Designing a minibinder for a Chitinophaga helix-turn-helix protein

A lone tryptophan sits in the lysine-rich tail of this target, a Cro/C1-type HTH DNA-binding domain-containing protein from Chitinophaga, just beyond a helical surface of leucine, isoleucine and methionine side chains. Nothing here is measured: the structures are computed, and each outcome reflects how a structure prediction model rates the interface.

Target: MRIGESKRHNISALIKKGIDGIVAGKTAEGSDKGIRNFQELLEFASLTDLSEDADFHKSTLHKKILQPHLMKIEECIKLAEILYVTPQHIMSLALNEMKWKPAKKSV

Starting binder, 79 residues: SVTEKAKNGNTRRASVIKDEDGKELVEAIFNYKGEKYIAEKEIGEFKPKNDEELKLVMEVMLMEMPQYYPEFDLEEFLQ

Backbone model:
């Protein structure tokens, strides 16, 4: 079964809330954190429904949810389309769990 | 690589680089208030295929900068 329109809008709002919280530096505490990574997305939509809507093999999508670094940008664009968010929102879910090496150099 | 300048003179730039193990990273450089802020994200197979995709990765990395550098005001950077 495909993801219903009402559920898509609910997930969209939760992703936006989660990403806004990350940008604002808020911790992932309490019931109002939103969706902040791909595994949390599975709490709101089944792997089967996501796979069918985004044209993934189910095992492939599951692997990429567990290993977000394997997600391609074009796949993030497709997920954004079905979940009514921007590609940057989906990419943030993937990149939030990846290594990050900030450095500051004065010129 | 992609490079963009804001009206206020701040710049942002991103390119794909490789670390010593051959893993691909996106390196982003943000010039803000006379300071150079450098960030690297491991991309694995999450590789941008063209400048438009690289810009998307750079924008995500920019959004995350205040998380790591509290003095980095995203709204001010973009003016």
């Amino acid at each position: 079964m495909r993801i219903g329109e009402s559920k898509r809008h609910n997930i969209s709002a939760l992703i936006k809330k989660g990403i806004d919280g990350i940008v604002a530096g808020k911790t992932a505490e309490g019931s109002d954190k939103g969706i902040r990574n791909f595994q949390e997305l599975l709490e709101f939509a089944s792997l089967t429904d996501l796979s069918e809507d985004a044209d993934f093999h189910k095992s492939t999508l599951h692997k990429k949810i567990l290993q977000p670094h394997l997600m391609k940008i074009e796949e993030c664009i497709k997920l954004a389309e079905i979940l009514y968010v921007t590609p940057q929102h989906i990419m943030s879910l993937a990149l939030n769990e990846m290594k990050w090496k900030p450095a500051k150099k004065s010129v | 690589s992609v490079t963009e300048k804001a009206k206020n003179g701040n710049t942002r730039r991103a390119s794909v680089i490789k670390d010593e193990d051959g893993k691909e990273l996106v390196e982003a450089i943000f010039n803000y208030k006379g300071e150079k802020y450098i960030a690297e994200k491991e991309i694995g197979e999450f590789k941008p295929k063209n400048d438009e995709e690289l810009k998307l990765v750079m924008e995500v990395m920019l959004m995350e900068m205040p998380q790591y550098y509290p003095e980095f005001d995203l709204e001010e950077f973009l003016q």

The binder lays its fourth strand along the target's tail around that tryptophan, W100. The following loop passes target H69 to I73, and the binder's first helix covers target Q88 to L95. Each mutant is built on the running best and compared with it.

What happens with K41->Q and E64->R? Binder K41, in the strand, packs against target L95 and W100 and hydrogen-bonds to the L95 backbone, while E64, in the helix, only grazes L95, N96 and W100. The mutant ranks better and becomes the running best, so both substitutions carry forward. Q41 stays against L95 and bonds to the backbone of target K99, and R64 rests on W100. Arginine stacks well on aromatic rings, and a neutral glutamine may suit the positive tail, but either could account for the gain.

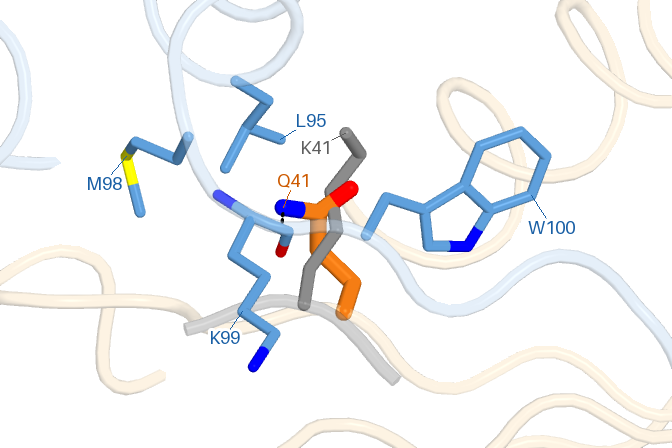
K41->Q near target L95, M98, K99 and W100, with the old side chain gray, the new one orange and the target's residues blue. The close-ups each come from a single predicted structure, whose polar contacts are dashed; only those that persist from model to model count as bonds in the text.

How do K36->T and E45->G fare? Binder K36 skims target K104 to S106, and E45, in the loop, lies against target L70 and shares a backbone hydrogen bond with H69. The mutant ranks about the same and is set aside. T36 pairs with the backbone of target K105, while G45 gives up L70 but keeps the H69 bond. That bond needs no side chain, which may explain the tolerance.

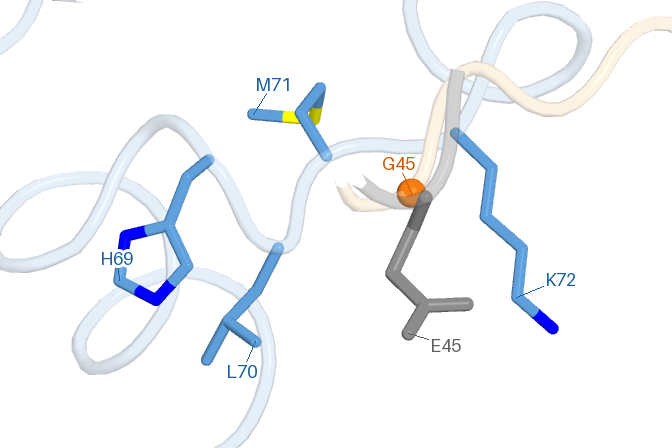
E45->G beside target H69, L70, M71 and K72.

What about M61->E with R64->Q? In the binder's helix, M61 brushes target W100 and R64 packs on it. This pair is predicted to weaken binding. Q64 touches target L95 and W100, E61 finds no steady partner, and binder E40 loses its backbone bond to target K101. The tryptophan may prefer the methionine and arginine to these more polar-tipped neighbours, though their effects are not separated.

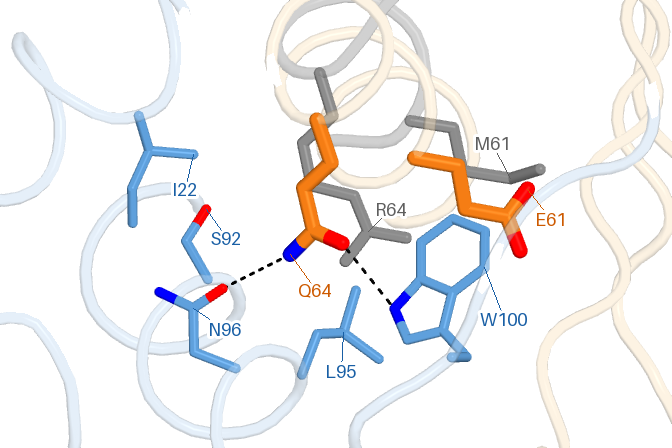
R64->Q and M61->E with target I22, S92, L95, N96 and W100.

Do K36->R and Q41->N change the ranking? Binder K36 has little contact with the tail, whereas Q41 touches target L95 and bonds to the K99 backbone. The mutant ranks worse. R36 pairs with the backbone of target K105, and N41 settles on W100, leaving both of glutamine's partners. Asparagine is one carbon shorter and probably cannot reach them, although the added arginine may also contribute.

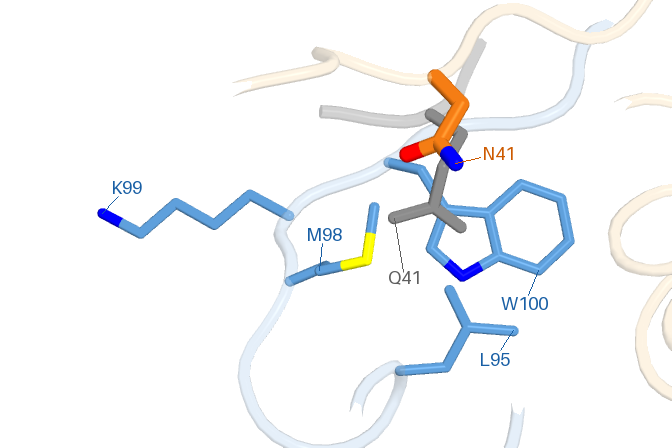
Q41->N among target L95, M98, K99 and W100.

What follows from I38->L and M61->Q? Binder I38 makes a backbone hydrogen bond with target K104, and M61 lies at the edge of W100. Predicted binding is essentially unchanged, so neither substitution is kept. L38 pairs with target A103 instead, and Q61 both packs against W100 and hydrogen-bonds to it. Position 38 appears to work through its backbone, and the extra bond at 61 brings no evident benefit.

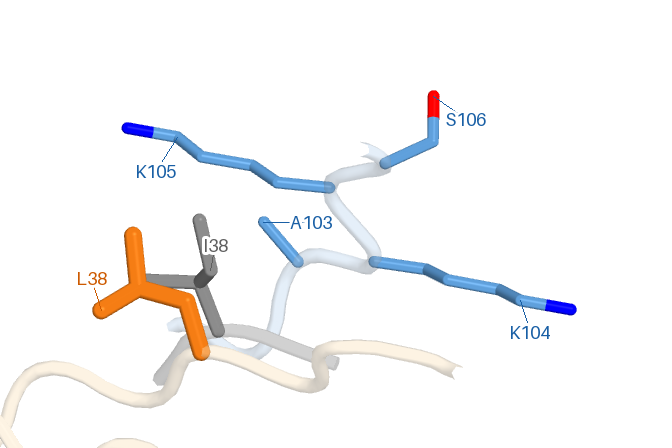
I38->L alongside target A103, K104, K105 and S106.

How does A39->Y with P66->L compare? Binder A39 sits against target W100 and A103, while P66, in the helix, has no lasting target contact. The result is a poorer predicted binder. Y39 spreads over target W100 to A103 and L66 reaches V23, but binder E40 loses its backbone bond and salt bridge with target K101. The bulky ring may push the tail off the strand, or replacing proline may reshape the helix.

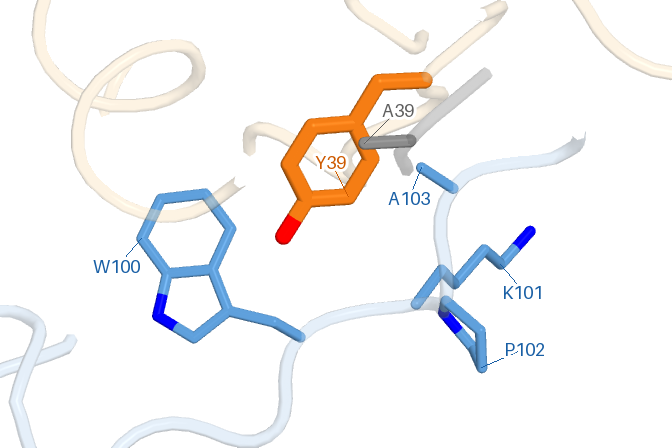
A39->Y against target W100, K101, P102 and A103.

What do F46->W and R64->F do? Binder F46 reaches from the loop into a pocket of target M71, I73, C76, M91, A94 and L95, and R64 lies on W100. Together they are expected to hurt. W46 bonds to the M71 backbone but packs only on M91 and L95, while F64 meets target I22, S92, L95 and W100. Binder E40 again parts from target K101. Tryptophan is probably too large to seat in the pocket, though this mutant does not isolate it.

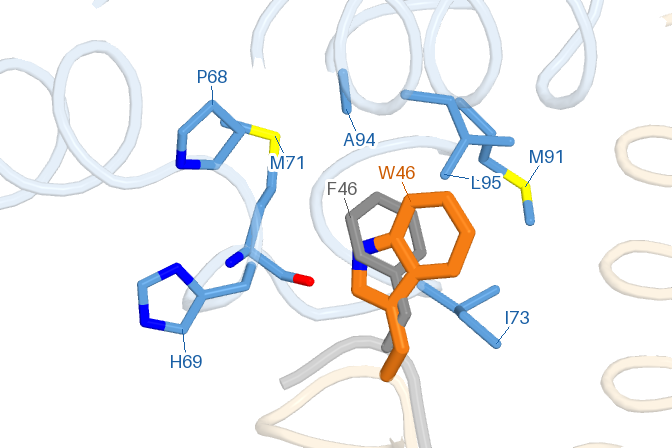
F46->W with target P68, H69, M71, I73, M91, A94 and L95.

Where do E45->R and R64->T leave the design? Binder E45 contacts target L70 and the H69 backbone, and R64 contacts W100. The mutant is predicted to impair binding. R45 leans on H69 without the backbone bond, T64 still touches W100, and the binder's strand loses contacts with target K101 and L95. Reversing a charge near target K72 could be unfavorable, as could placing a beta-branched threonine in a helix.

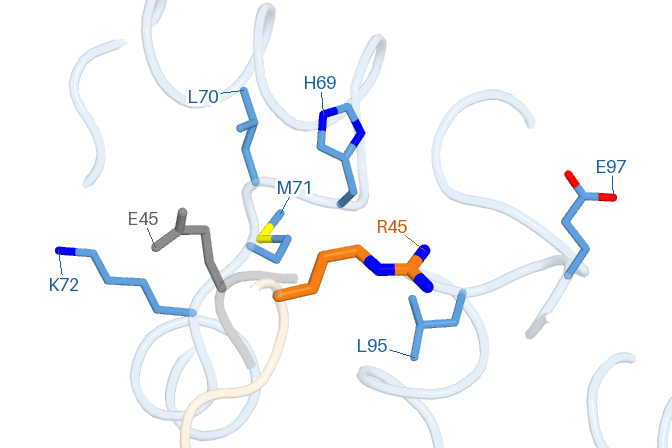
E45->R near target H69, L70, M71, K72, L95 and E97.

What is the effect of V57->F and M61->S? Both positions are in the binder's helix, V57 lightly touching target I73 and M91, and M61 lightly touching W100. This mutant ranks worse. F57 packs against M91 and S61 remains marginal, while the backbone bond between binder E40 and target K101 disappears. The local contacts do not explain the decline, though a larger side chain at 57 might shift the helix.

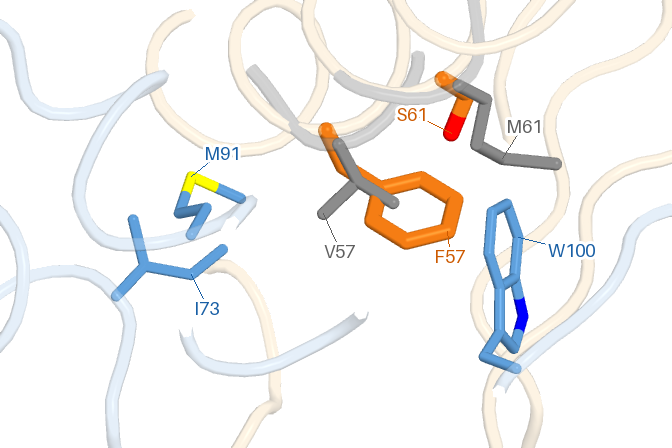
V57->F and M61->S facing target I73, M91 and W100.

Do I38->G and G44->A matter? Binder I38 pairs with the backbone of target K104, and G44, in the loop, just grazes H69 and M98. The ranking holds about level, and the running best stays. G38 pairs with target A103, A44 remains peripheral, and binder E45 loses its bond to target H69. With even glycine accepted, the side chain at 38 seems to add little.

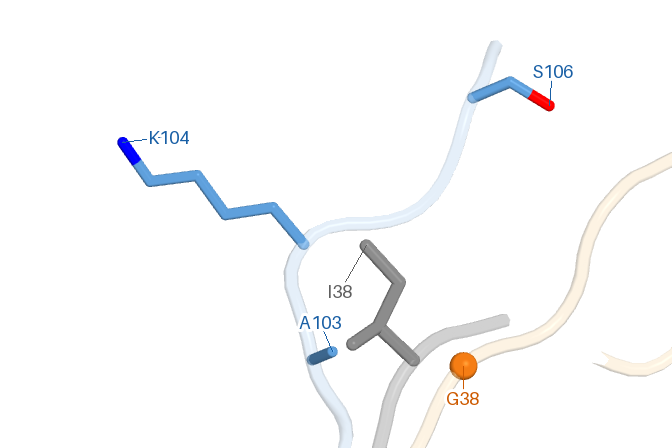
I38->G beside target A103, K104 and S106.

How does E42->S with V57->A turn out? Binder E42 lies along target K99 and shares a backbone bond with it, while V57 is at the fringe of I73 and M91. The pair is expected to hurt. S42 only brushes target M98, A57 only brushes M91, and binder E40 loses its backbone bond to target K101. A long acidic side chain plausibly helps hold the basic tail, although the smaller residue at 57 may share the cost.

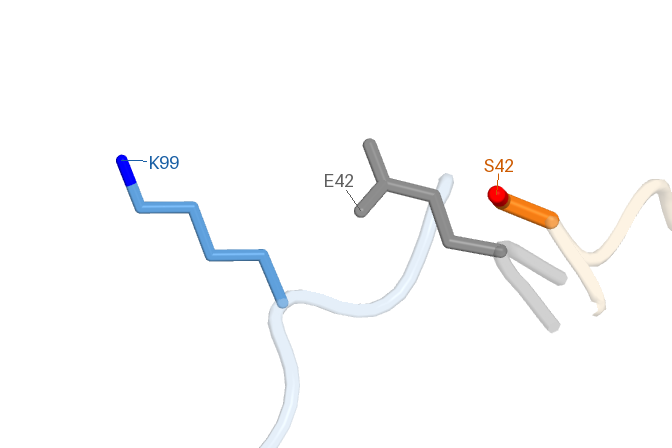
E42->S next to target K99.

What comes of Y37->D and Q41->W? Binder Y37 rests against target K105, and Q41 sits by target L95 and the K99 backbone. The mutant ranks far worse. The model cannot place it with confidence, so its contacts are unknown. Tryptophan may overcrowd position 41, and aspartate, a poor strand former, may unsettle the binder's sheet.

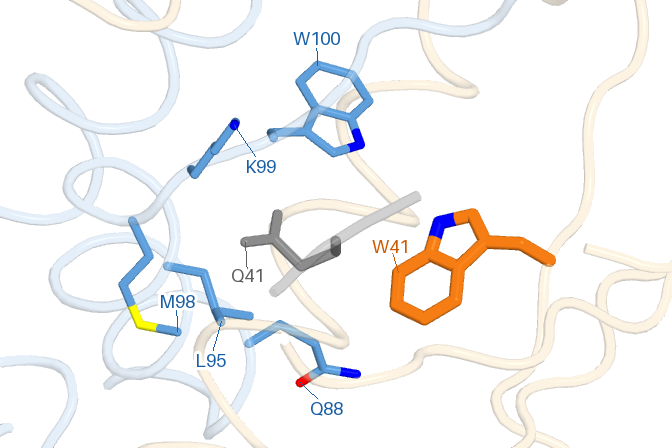
Q41->W laid onto the earlier design's pose, with target Q88, L95, M98, K99 and W100.

And what of I38->V with F46->M? Binder I38 bonds to the backbone of target K104, and F46 occupies the pocket between M71 and L95. This is a far better predicted binder, and it becomes the running best with both substitutions. V38 hardly reaches target P102. M46 keeps all of phenylalanine's partners, adds target K72 and forms a backbone bond with M71, while binder P48 comes to rest on target I73. Flexible methionine probably lets the loop sit closer. The earlier tolerance at 38 points toward M46, without proving it responsible.

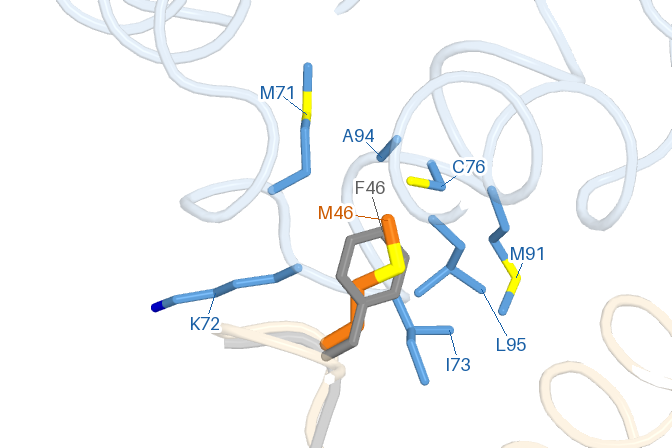
F46->M among target M71, K72, I73, C76, M91, A94 and L95.

How do R64->F and Q67->M compare with this design? Binder R64 lies on target W100, and Q67 touches G25. Predicted binding stays much the same, and the pair is not kept. F64 leaves W100 for target I22, V23, S92 and N96, and M67 also meets I22 and V23. New hydrophobic packing may simply offset what is lost, so arginine is not the only workable residue at 64.

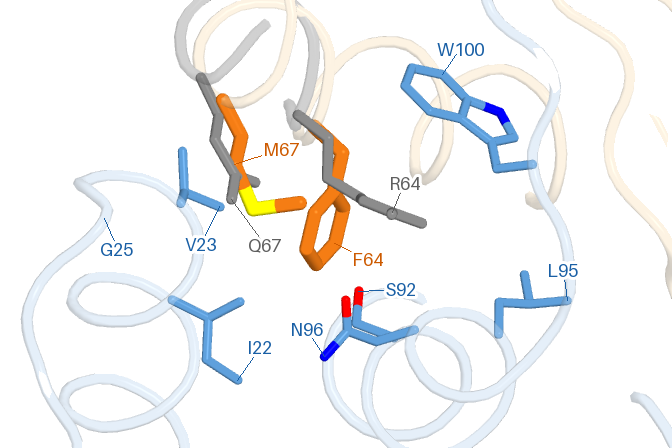
R64->F and Q67->M with target I22, V23, G25, S92, L95, N96 and W100.

What happens with A39->D and E53->Q? Binder A39 contacts target W100, and E53, in the helix, contacts I73. The mutant ranks about even, leaving the running best in place. D39 touches target W100 and P102, and Q53 keeps I73 while hydrogen-bonding to E74, but binder M61 and M65 come away from W100. Gains and losses may cancel, and position 39 seems to accept aspartate more readily than tyrosine.

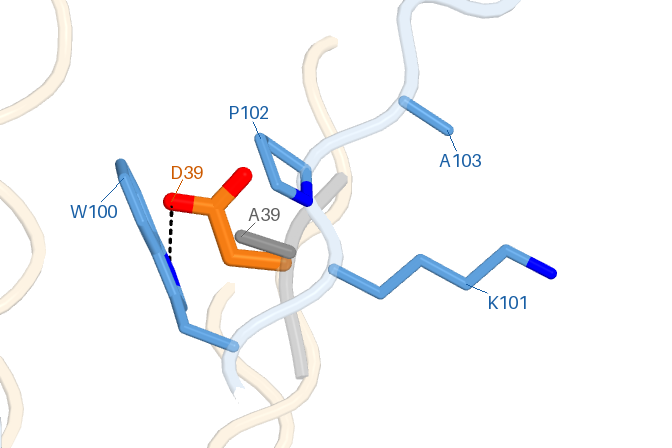
A39->D by target W100, K101, P102 and A103.

What is predicted for E40->V with M46->F? Binder E40 packs along target K101 and pairs with its backbone, while M46 fills the pocket and bonds to the M71 backbone. The substitutions are predicted to weaken binding greatly. V40 keeps the backbone bond but loses the packing. F46 loses the M71 bond and the K72 contact, and binder P48 lifts off target I73. This reversal supports methionine at 46, though removing an acid beside a target lysine may also be costly.

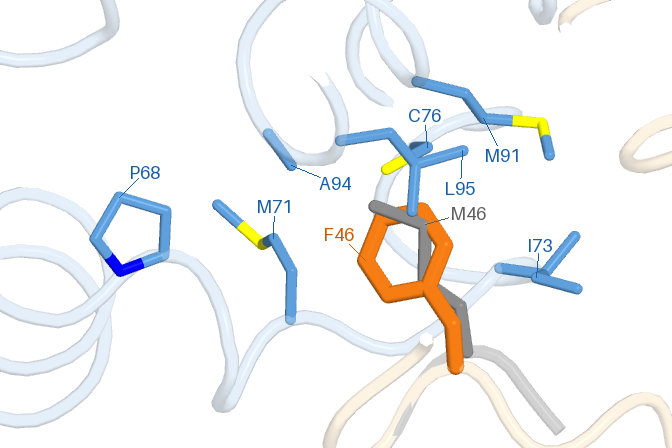
M46->F with target P68, M71, I73, C76, M91, A94 and L95.

The best design overall carries I38->V, K41->Q, F46->M and E64->R. It ranks far better than the start, and its predicted interface is confident.

Final binder: SVTEKAKNGNTRRASVIKDEDGKELVEAIFNYKGEKYVAEQEIGEMKPKNDEELKLVMEVMLMRMPQYYPEFDLEEFLQ

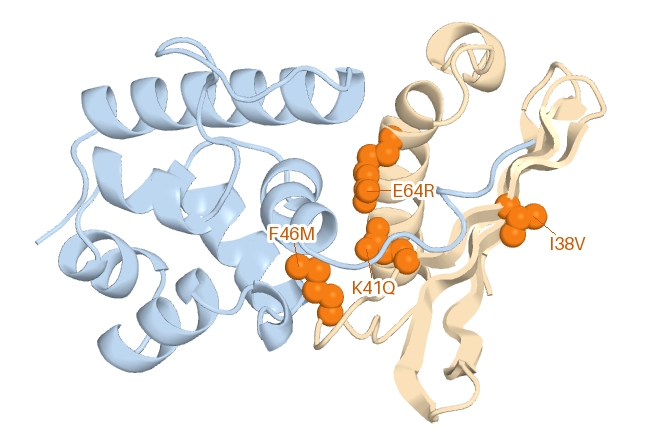
The whole final complex, with the target pale blue, the binder pale orange and the side chains that differ from the start as orange spheres.

For this target, the predictions favor a flexible hydrophobic side chain at binder position 46, where methionine fills the pocket of target M71, I73, C76, M91, A94 and L95. They also favor a binder strand paired with the target's tail: a small residue at 39, glutamine at 41 reaching the L95 and K99 backbones, and glutamates at 40 and 42 beside K101 and K99. Many of the poorer mutants lose the backbone bond to K101. In the favored design, binder M61, R64, M65 and Y68 surround target W100, while binder L56, V57 and V60 cover the helical face from target Q88 to L95. Binder positions 38 and 44 look permissive.

Since the substitutions come in pairs, the cautions are inferences. The predictions argue against aromatic rings at binder positions 39, 41, 46 and 57, shorter side chains at 41, 42 and 57, arginine at 45, and added contacts that come at the expense of the strand's pairing with the tail.